The target was a FeoA-like domain protein from Chromatiaceae, a member of a family associated with ferrous iron transport.

Target sequence: MDQRVSNPVQLTELPAGTAAMVSQIAGGRELRRKLRGLGIRLGSRIRIEHRRGSGLVVSSGSVRVALGGGIVDKLLVTPVEPDPPEQH

The starting design, a minibinder of 71 residues: MNFEELSIEELSDRLFDDPGSPDFEEIFEEMLRKAEAIGERAAREVREFADLQREALAEGSPLKIIFNANQ

The two are predicted to dock like this:
């Protein structure tokens, strides 16, 4: 485990295909409750699947989540290494 | 169903609670009507989410949508 830490960025700053760790959720209790019910909380690993206008589709494990633009702006993430590659 | 009486937030909550609702088209249609009264950006977002839902239903994949008009 590296001690290397990237600065948190808004989710919209990362390209599709990027994996990231949720560092901060700036929304209220309702947003956090919904995300927690889907398994997404601080420290959760997500992957940016596609952009859709101002919103994004992300994945966390087997769950895919479409986030509106107003929601995306409330998530700060830290880019992480891509999923471990298949070991050869 | 009397979706005209529901706020945009209540409509959104229904979709979150029952994302596979057979009423999803009617719910999105009313959400769009309400979003158009708010502004062009809100209306565009609702149209985009309706497209995402249709795509997900065609794929048979799990789909969760979080729409929060209340900011």
């Amino acid at each position: 485990m590296d001690q290397r830490v990237s600065n948190p960025v808004q989710l919209t700053e990362l390209p599709a295909g990027t994996a990231a760790m949720v560092s901060q959720i700036a929304g209220g209790r309702e947003l956090r409750r919904k995300l927690r019910g889907l398994g997404i909380r601080l420290g959760s690993r997500i992957r940016i699947e596609h952009r859709r206008g101002s919103g994004l589709v992300v994945s966390s494990g087997s769950v895919r989540v479409a986030l509106g633009g107003g929601i995306v702006d409330k998530l700060l993430v830290t880019p992480v290494e891509p999923d471990p590659p298949e070991q050869h | 169903m009397n979706f005209e009486e529901l706020s945009i937030e209540e409509l959104s909550d229904r979709l979150f609670d029952d994302p596979g609702s057979p009423d999803f088209e009617e719910i999105f249609e009313e959400m769009l009507r309400k979003a158009e009264a708010i502004g062009e950006r809100a209306a565009r977002e609702v149209r985009e989410f309706a497209d995402l839902q249709r795509e997900a239903l065609a794929e048979g994949s799990p789909l969760k949508i979080i729409f929060n008009a209340n900011q």

The site on the target combined a hydrophobic patch, including Leu31, Leu35, Leu38, Leu67 and Ile71, with a strand edge running from Arg64 to Leu67 and the basic side chains of Lys34 and Arg52. The binder paired a short strand with that edge, while its first helix met the target's Lys34 and its third helix reached the target's Arg52. Nothing was measured in a laboratory: all structures and effects were computed. Each mutant was compared with its parent, the best design up to that point.

The first mutant changed Asp13 to Asn in the binder's first helix, where the aspartate formed a salt bridge with the target's Lys34. Following this edit, the target was predicted to be bound about as well as by the parent, which was retained. Asn13 made hydrogen bonds to the target's Glu30 and Lys34, and these may have compensated for the lost charge pair.

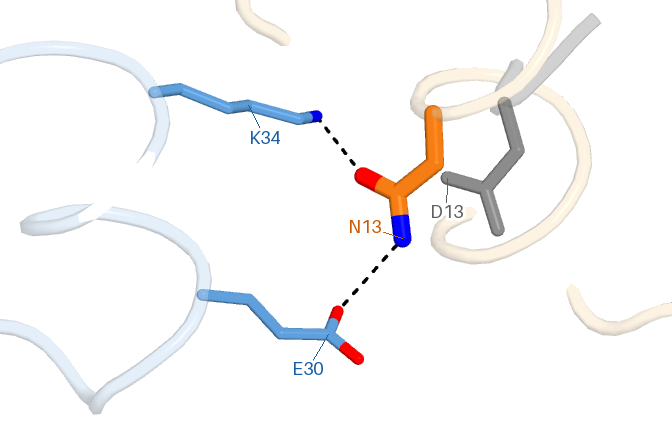
Asp13 to Asn, with the old side chain in gray, the new one in orange and the target's Glu30 and Lys34 in blue. In every panel, a dashed line is a polar contact in that particular model; the text goes by what most predictions agree on, which may be fewer bonds.

Glu26 to Arg reversed a charge in the binder's second helix, at a position with no stable target contact. With this edit engineered in, the binder was expected to be an essentially unchanged partner, and the parent stayed. The arginine found no lasting contact either, so the charge probably lay too far away to matter.

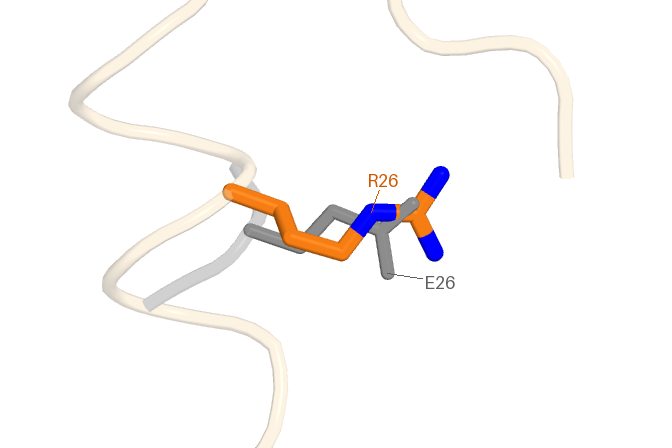
Glu26 to Arg, with no target residue near enough to be drawn.

Two binder edits came together, Ile65 to Met in the strand and Gln71 to Asp at the chain's end. The old residues only grazed the target's Ala66 and Lys74, respectively. Relative to the parent, the pair seemed to leave predicted complex formation unaffected, and neither was kept. Met65 rested against the target's Ala66, whereas Asp71 had no persistent partner. Both effects may have been small, or they may have cancelled.

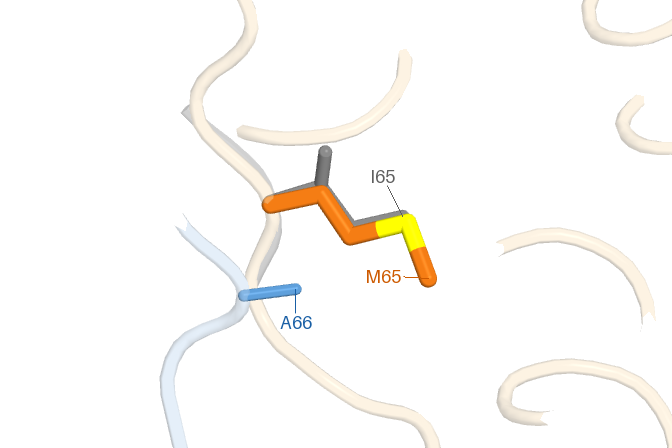
Ile65 to Met, beside the target's Ala66.

Phe16 to Leu replaced a ring in the binder's first helix that lay against the target's Lys34. The sequence containing it bound with about the same computed tightness and was set aside. Leu16 contacted the target's Leu38 instead, and the binder's Phe49 gained the target's Gly55, suggesting an even exchange of packing.

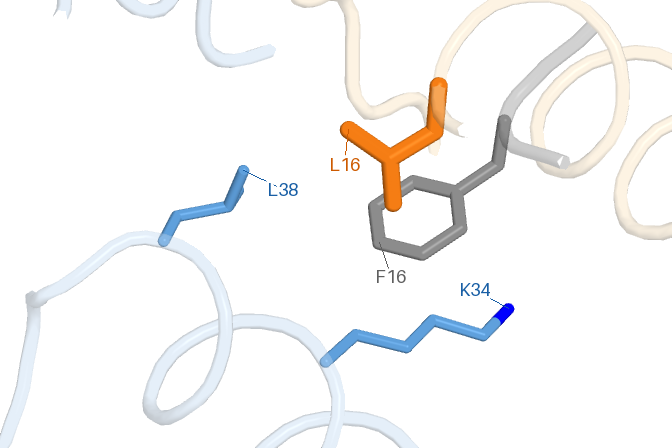
Phe16 to Leu, with the target's Lys34 and Leu38.

Ile66 to Leu altered a binder strand residue that sat among the target's Leu31, Lys34, Leu35, Val65, Leu67 and Ile71 and shared backbone hydrogen bonds with its Ala66 and Gly68. After this edit, modelled binding roughly matched that of the parent, which remained in place. Leucine kept the hydrogen bonds and most of the packing, though not with the target's Leu31 or Val65. The patch apparently accepted a different branching of the same hydrophobic bulk.

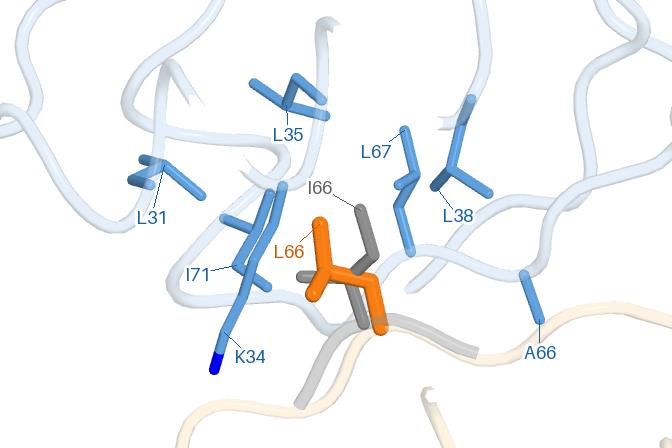
Ile66 to Leu, among target residues including Leu31, Leu35, Leu67 and Ile71.

Glu48 to Gln neutralized a residue in the binder's third helix that brushed the target's Arg52, Gly53 and Ser54. The target was predicted to find this mutant much the same partner, and the edit was dropped. Gln48 still skimmed the target's Arg52 and Gly53, so the charge had probably contributed little.

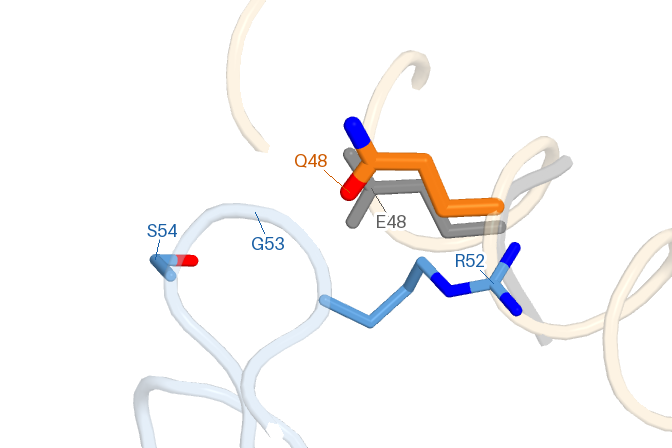
Glu48 to Gln, near the target's Arg52, Gly53 and Ser54.

Further along that helix, Glu55 to Arg reversed the binder's half of a salt bridge with the target's Arg52. Compared with the parent, the edit appeared to make little difference to modelled complex formation and was not adopted. Arg55 held no steady contact. The bridge was apparently dispensable, as charge pairs exposed to water often are.

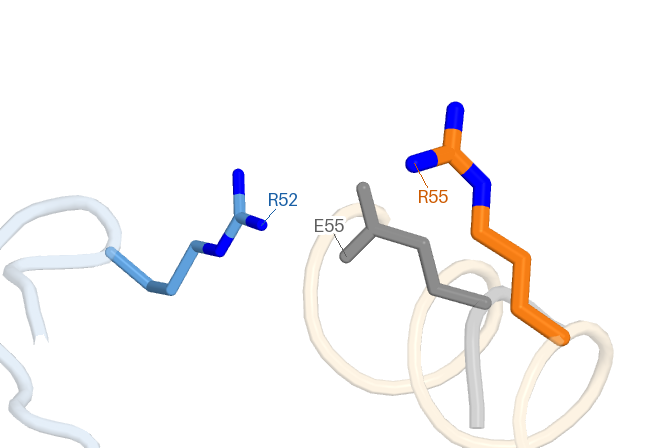
Glu55 to Arg, with the target's Arg52.

Phe67 to Tyr added a hydroxyl to a binder loop residue that had no regular contact with the target. This sequence was computed to bind about as tightly as the parent, which stood. Tyr67 lay against the target's Gly68 and Gly69, but the binder's Glu45 lost its contacts with those same glycines, so one interaction may simply have replaced another.

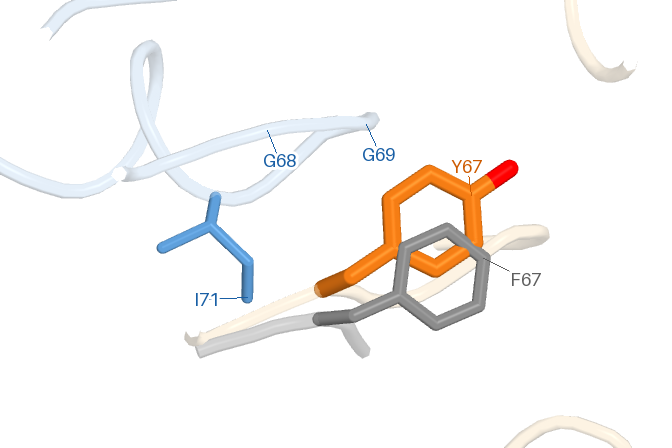
Phe67 to Tyr, near the target's Gly68, Gly69 and Ile71.

Ile66 to Glu placed a carboxylate at the binder strand position that faced the target's hydrophobic patch. Following this edit, the target was predicted to be bound worse than by the parent, and the mutant was discarded. No reliable arrangement of the complex emerged. A likely cause was the cost of stripping water from a charge to bury it among nonpolar side chains, a cost leucine had not carried.

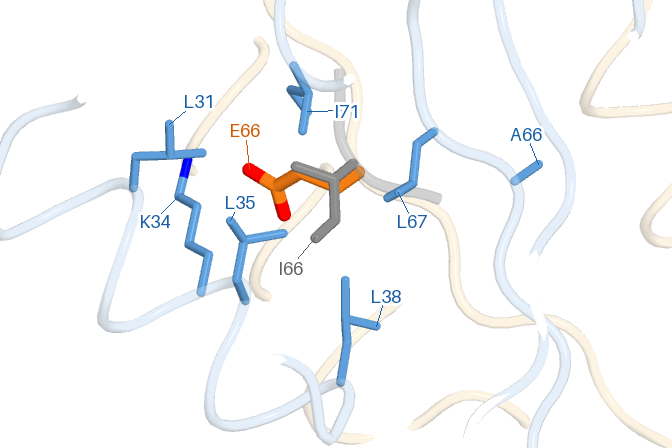
Ile66 to Glu, with target residues including Leu31, Lys34, Leu35 and Ile71.

Asn68 to Val changed a binder loop residue that leaned on the target's Ile71. With valine built in, the binder was expected to be neither a tighter nor a looser partner, so asparagine stayed. Val68 touched the same residue, and this contact seemed indifferent to the change in polarity.

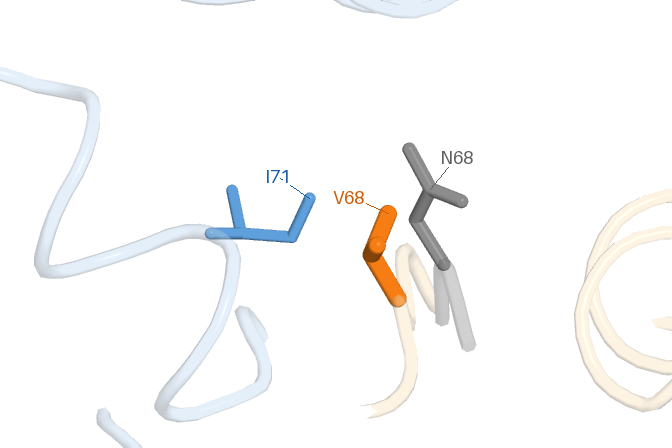
Asn68 to Val, beside the target's Ile71.

Lys64 to Ala shortened a binder strand residue that contacted the target's Leu38 and Val65 and paired through its backbone with the target's Arg64 and Ala66. Relative to the parent, the edit was predicted to favor complex formation, and this mutant became the new parent. Ala64 kept all of those contacts, so they did not explain the gain. Possibly it helped to remove a long, flexible, positive side chain from beside the target's Leu38 and Arg64.

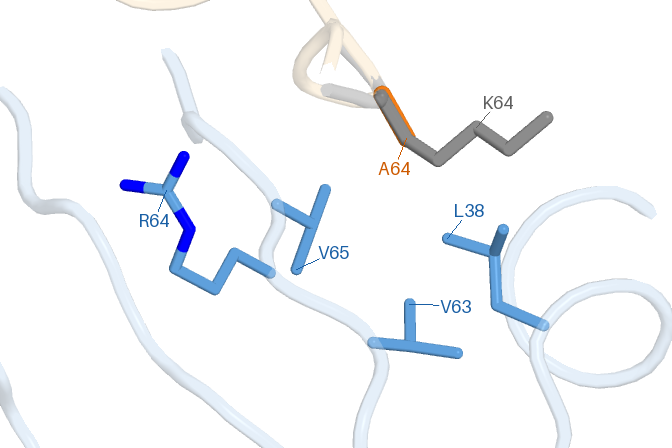
Lys64 to Ala, with the target's Leu38, Val63, Arg64 and Val65.

On this parent, Ile66 to Pro replaced the binder residue that both filled the hydrophobic patch and bonded to the backbone of the target's Ala66 and Gly68. The sequence containing proline bound far more loosely in the prediction and was rejected. The binder could not be placed with confidence. Proline lacks an amide hydrogen and restricts the backbone, so it probably disrupted strand pairing as well as packing.

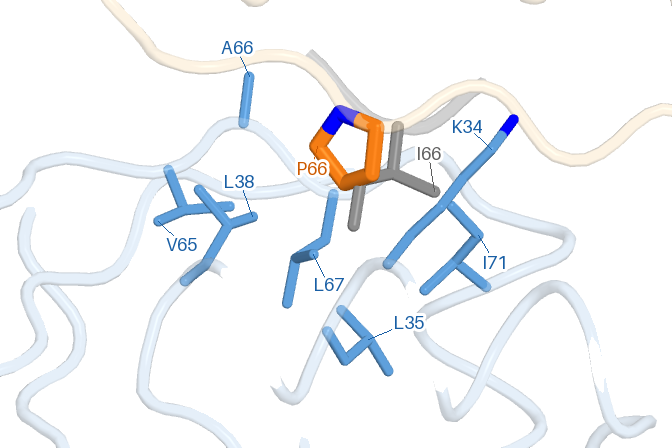
Ile66 to Pro, with target residues including Leu35, Val65, Ala66 and Leu67.

Glu48 to Asp shortened a binder side chain that, in the current parent, lay against the target's Arg52 and hydrogen bonded to the backbone of its Gly53. After the edit, the target was expected to be bound about as well as before, and the parent was kept. Asp48 only grazed the target's Arg52, again suggesting that little depended on this position.

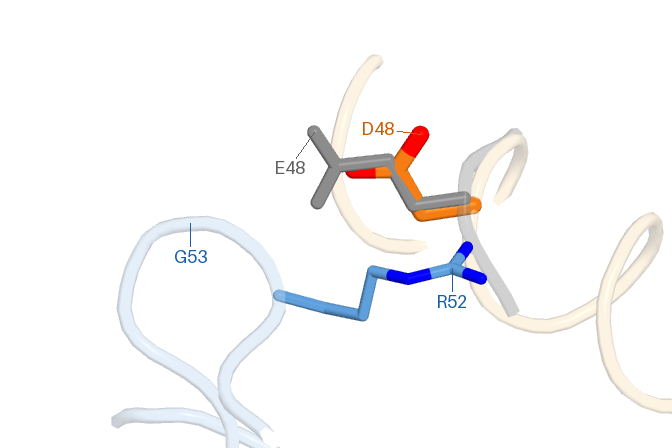
Glu48 to Asp, near the target's Arg52 and Gly53.

Glu55 to Gln removed the charge from a binder residue that by now made only glancing contact with the target's Arg52. The target was predicted to find the mutant an equivalent partner, and the edit was not carried forward. Gln55 had no stable contact, although the binder's Leu63 gained packing with the target's Val65 and Ala66. As with arginine, the charge here seemed unimportant.

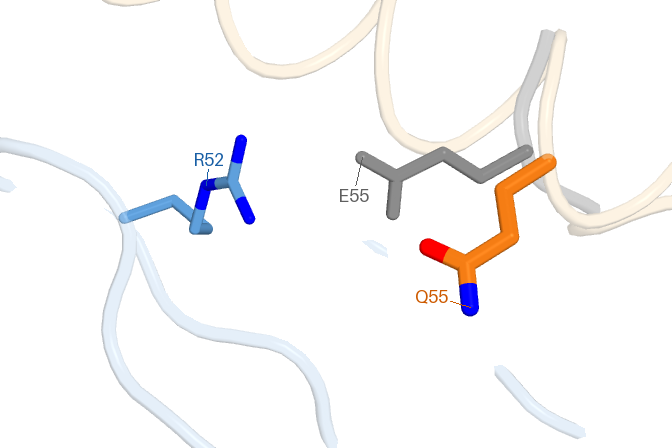
Glu55 to Gln, with the target's Arg52.

Leu63 to Trp enlarged the loop residue just before the binder's strand, which rested on the target's Arg64. Against the parent, the edit seemed to disfavor computed complex formation, so leucine stayed. There was no trustworthy pose from which to read new contacts, but the large, rigid indole may have been hard to fit beside the pairing strands.

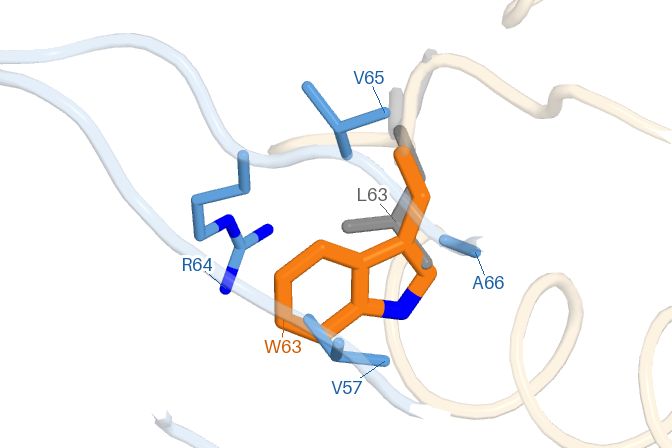
Leu63 to Trp, with the target's Val57, Arg64, Val65 and Ala66.

Ala64 to Leu added bulk where the binder's alanine touched the target's Leu38 and Val65. This sequence was modelled as binding more loosely and was not kept. Leu64 preserved the backbone hydrogen bonds and the contact with the target's Leu38, but met its Val63 in place of Val65, while the binder's Ile66 lost the target's Leu31. Since alanine outperformed both lysine and leucine, small size probably mattered here, beyond any effect of charge.

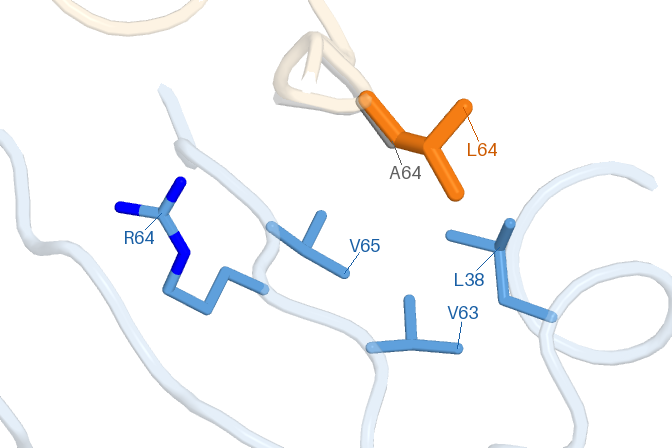
Ala64 to Leu, with the target's Leu38, Val63, Arg64 and Val65.

Phe24 to Met in the binder's second helix was combined with Ala42 to Glu in its third. Neither old residue made steady contact with the target. Following these edits, the target was predicted to be bound better than by the parent, and both were carried forward. The new residues also stayed off the target. Elsewhere, the binder's Ile65 gained packing with the target's Ala66, and the binder's Glu45 lost a hydrogen bond to the target's Ser54. These shifts did not clearly explain the gain, and neither edit could be credited alone.

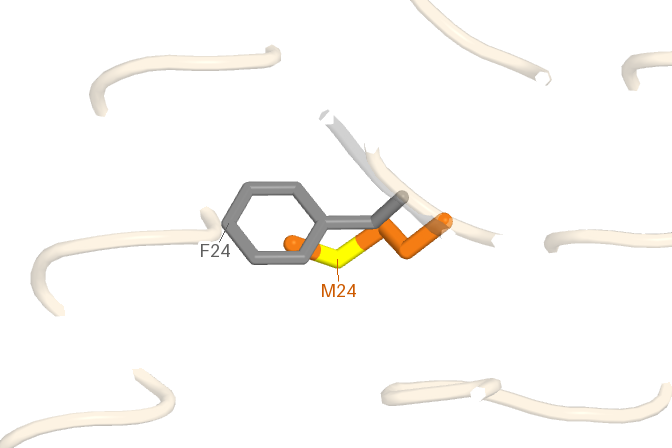
Phe24 to Met, with no target residue close enough to be shown.

Ile65 to Tyr put an aromatic ring at the binder strand position that now rested on the target's Ala66. With this edit engineered in, the binder was expected to be a far looser partner, and isoleucine was retained. Tyr65 scarcely reached that alanine, and new polar contacts from the binder's Glu48 and Glu55 to the target's Ser54 and Arg52 did not compensate. Flexible methionine had been tolerated earlier, so the ring's bulk and rigidity may have been at fault.

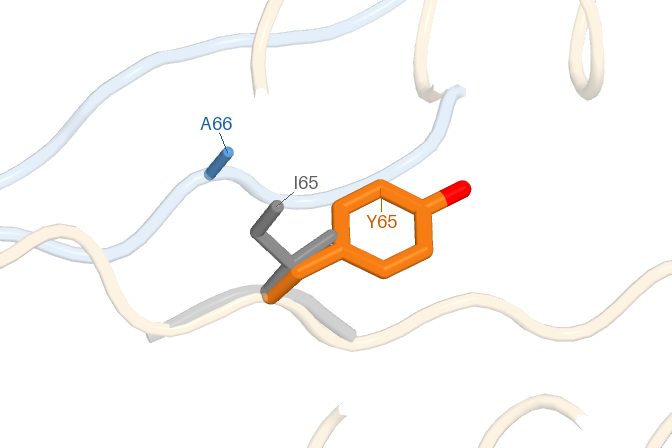
Ile65 to Tyr, beside the target's Ala66.

Gln53 to Ile made a residue in the binder's third helix hydrophobic, where glutamine had no lasting target contact. Relative to the parent, the edit seemed to favor predicted complex formation, and it was kept. Ile53 itself only brushed the target's Ala66, which the binder's Ile65 no longer packed against. However, the binder's Asp51 gained the target's Arg52, and the binder's Leu52 gained the target's His50 and Gly55. The benefit was plausibly indirect, with the helix settling more fully against the target's strands.

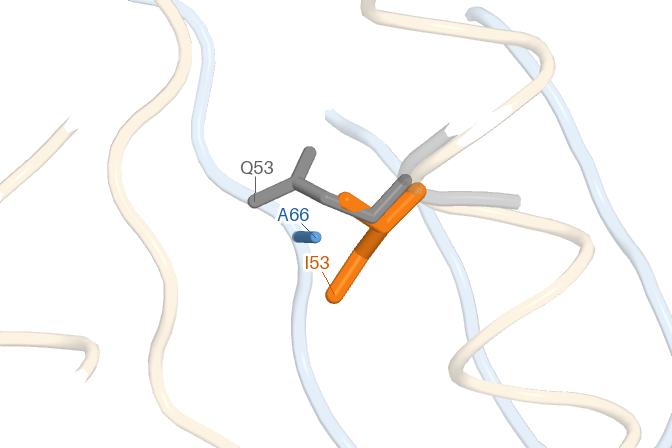
Gln53 to Ile near the target's Ala66, with the old binder laid onto the new pose.

This mutant was the best design overall. It carried Phe24 to Met, Ala42 to Glu, Gln53 to Ile and Lys64 to Ala, and was predicted to bind far better than the starting design, through a confidently modelled interface.

Final sequence: MNFEELSIEELSDRLFDDPGSPDMEEIFEEMLRKAEAIGEREAREVREFADLIREALAEGSPLAIIFNANQ

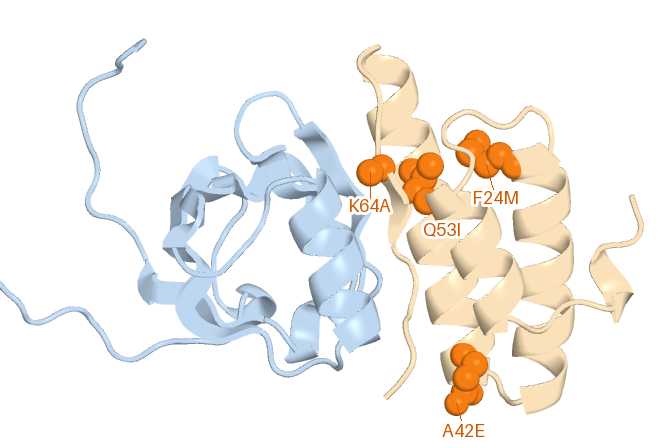
The final complex, with the target in pale blue, the binder in pale orange and side chains that differ from the start as orange spheres.

Taken together, the predictions favored a binder whose strand paired, through positions 64 and 66, with the backbone of the target's Arg64, Ala66 and Gly68. Binder position 66 suited a branched hydrophobic residue, isoleucine or leucine, and position 64 did best with the small alanine. In the final model, the binder's Phe49 and Leu52, neither of which was edited, covered the target's strands, while its Phe16 met the target's Lys34 and Leu38, and its Glu59 formed a salt bridge with the target's Arg64. Isoleucine was preferred to glutamine at binder position 53, and the binder's Met24 and Glu42 were favored when introduced together.

The charges tested at binder positions 13, 26, 48 and 55 made little predicted difference. The edits to avoid clustered in and beside the binder's strand: glutamate or proline at 66, a long or bulky side chain at 64, and a large aromatic ring at 63 or 65.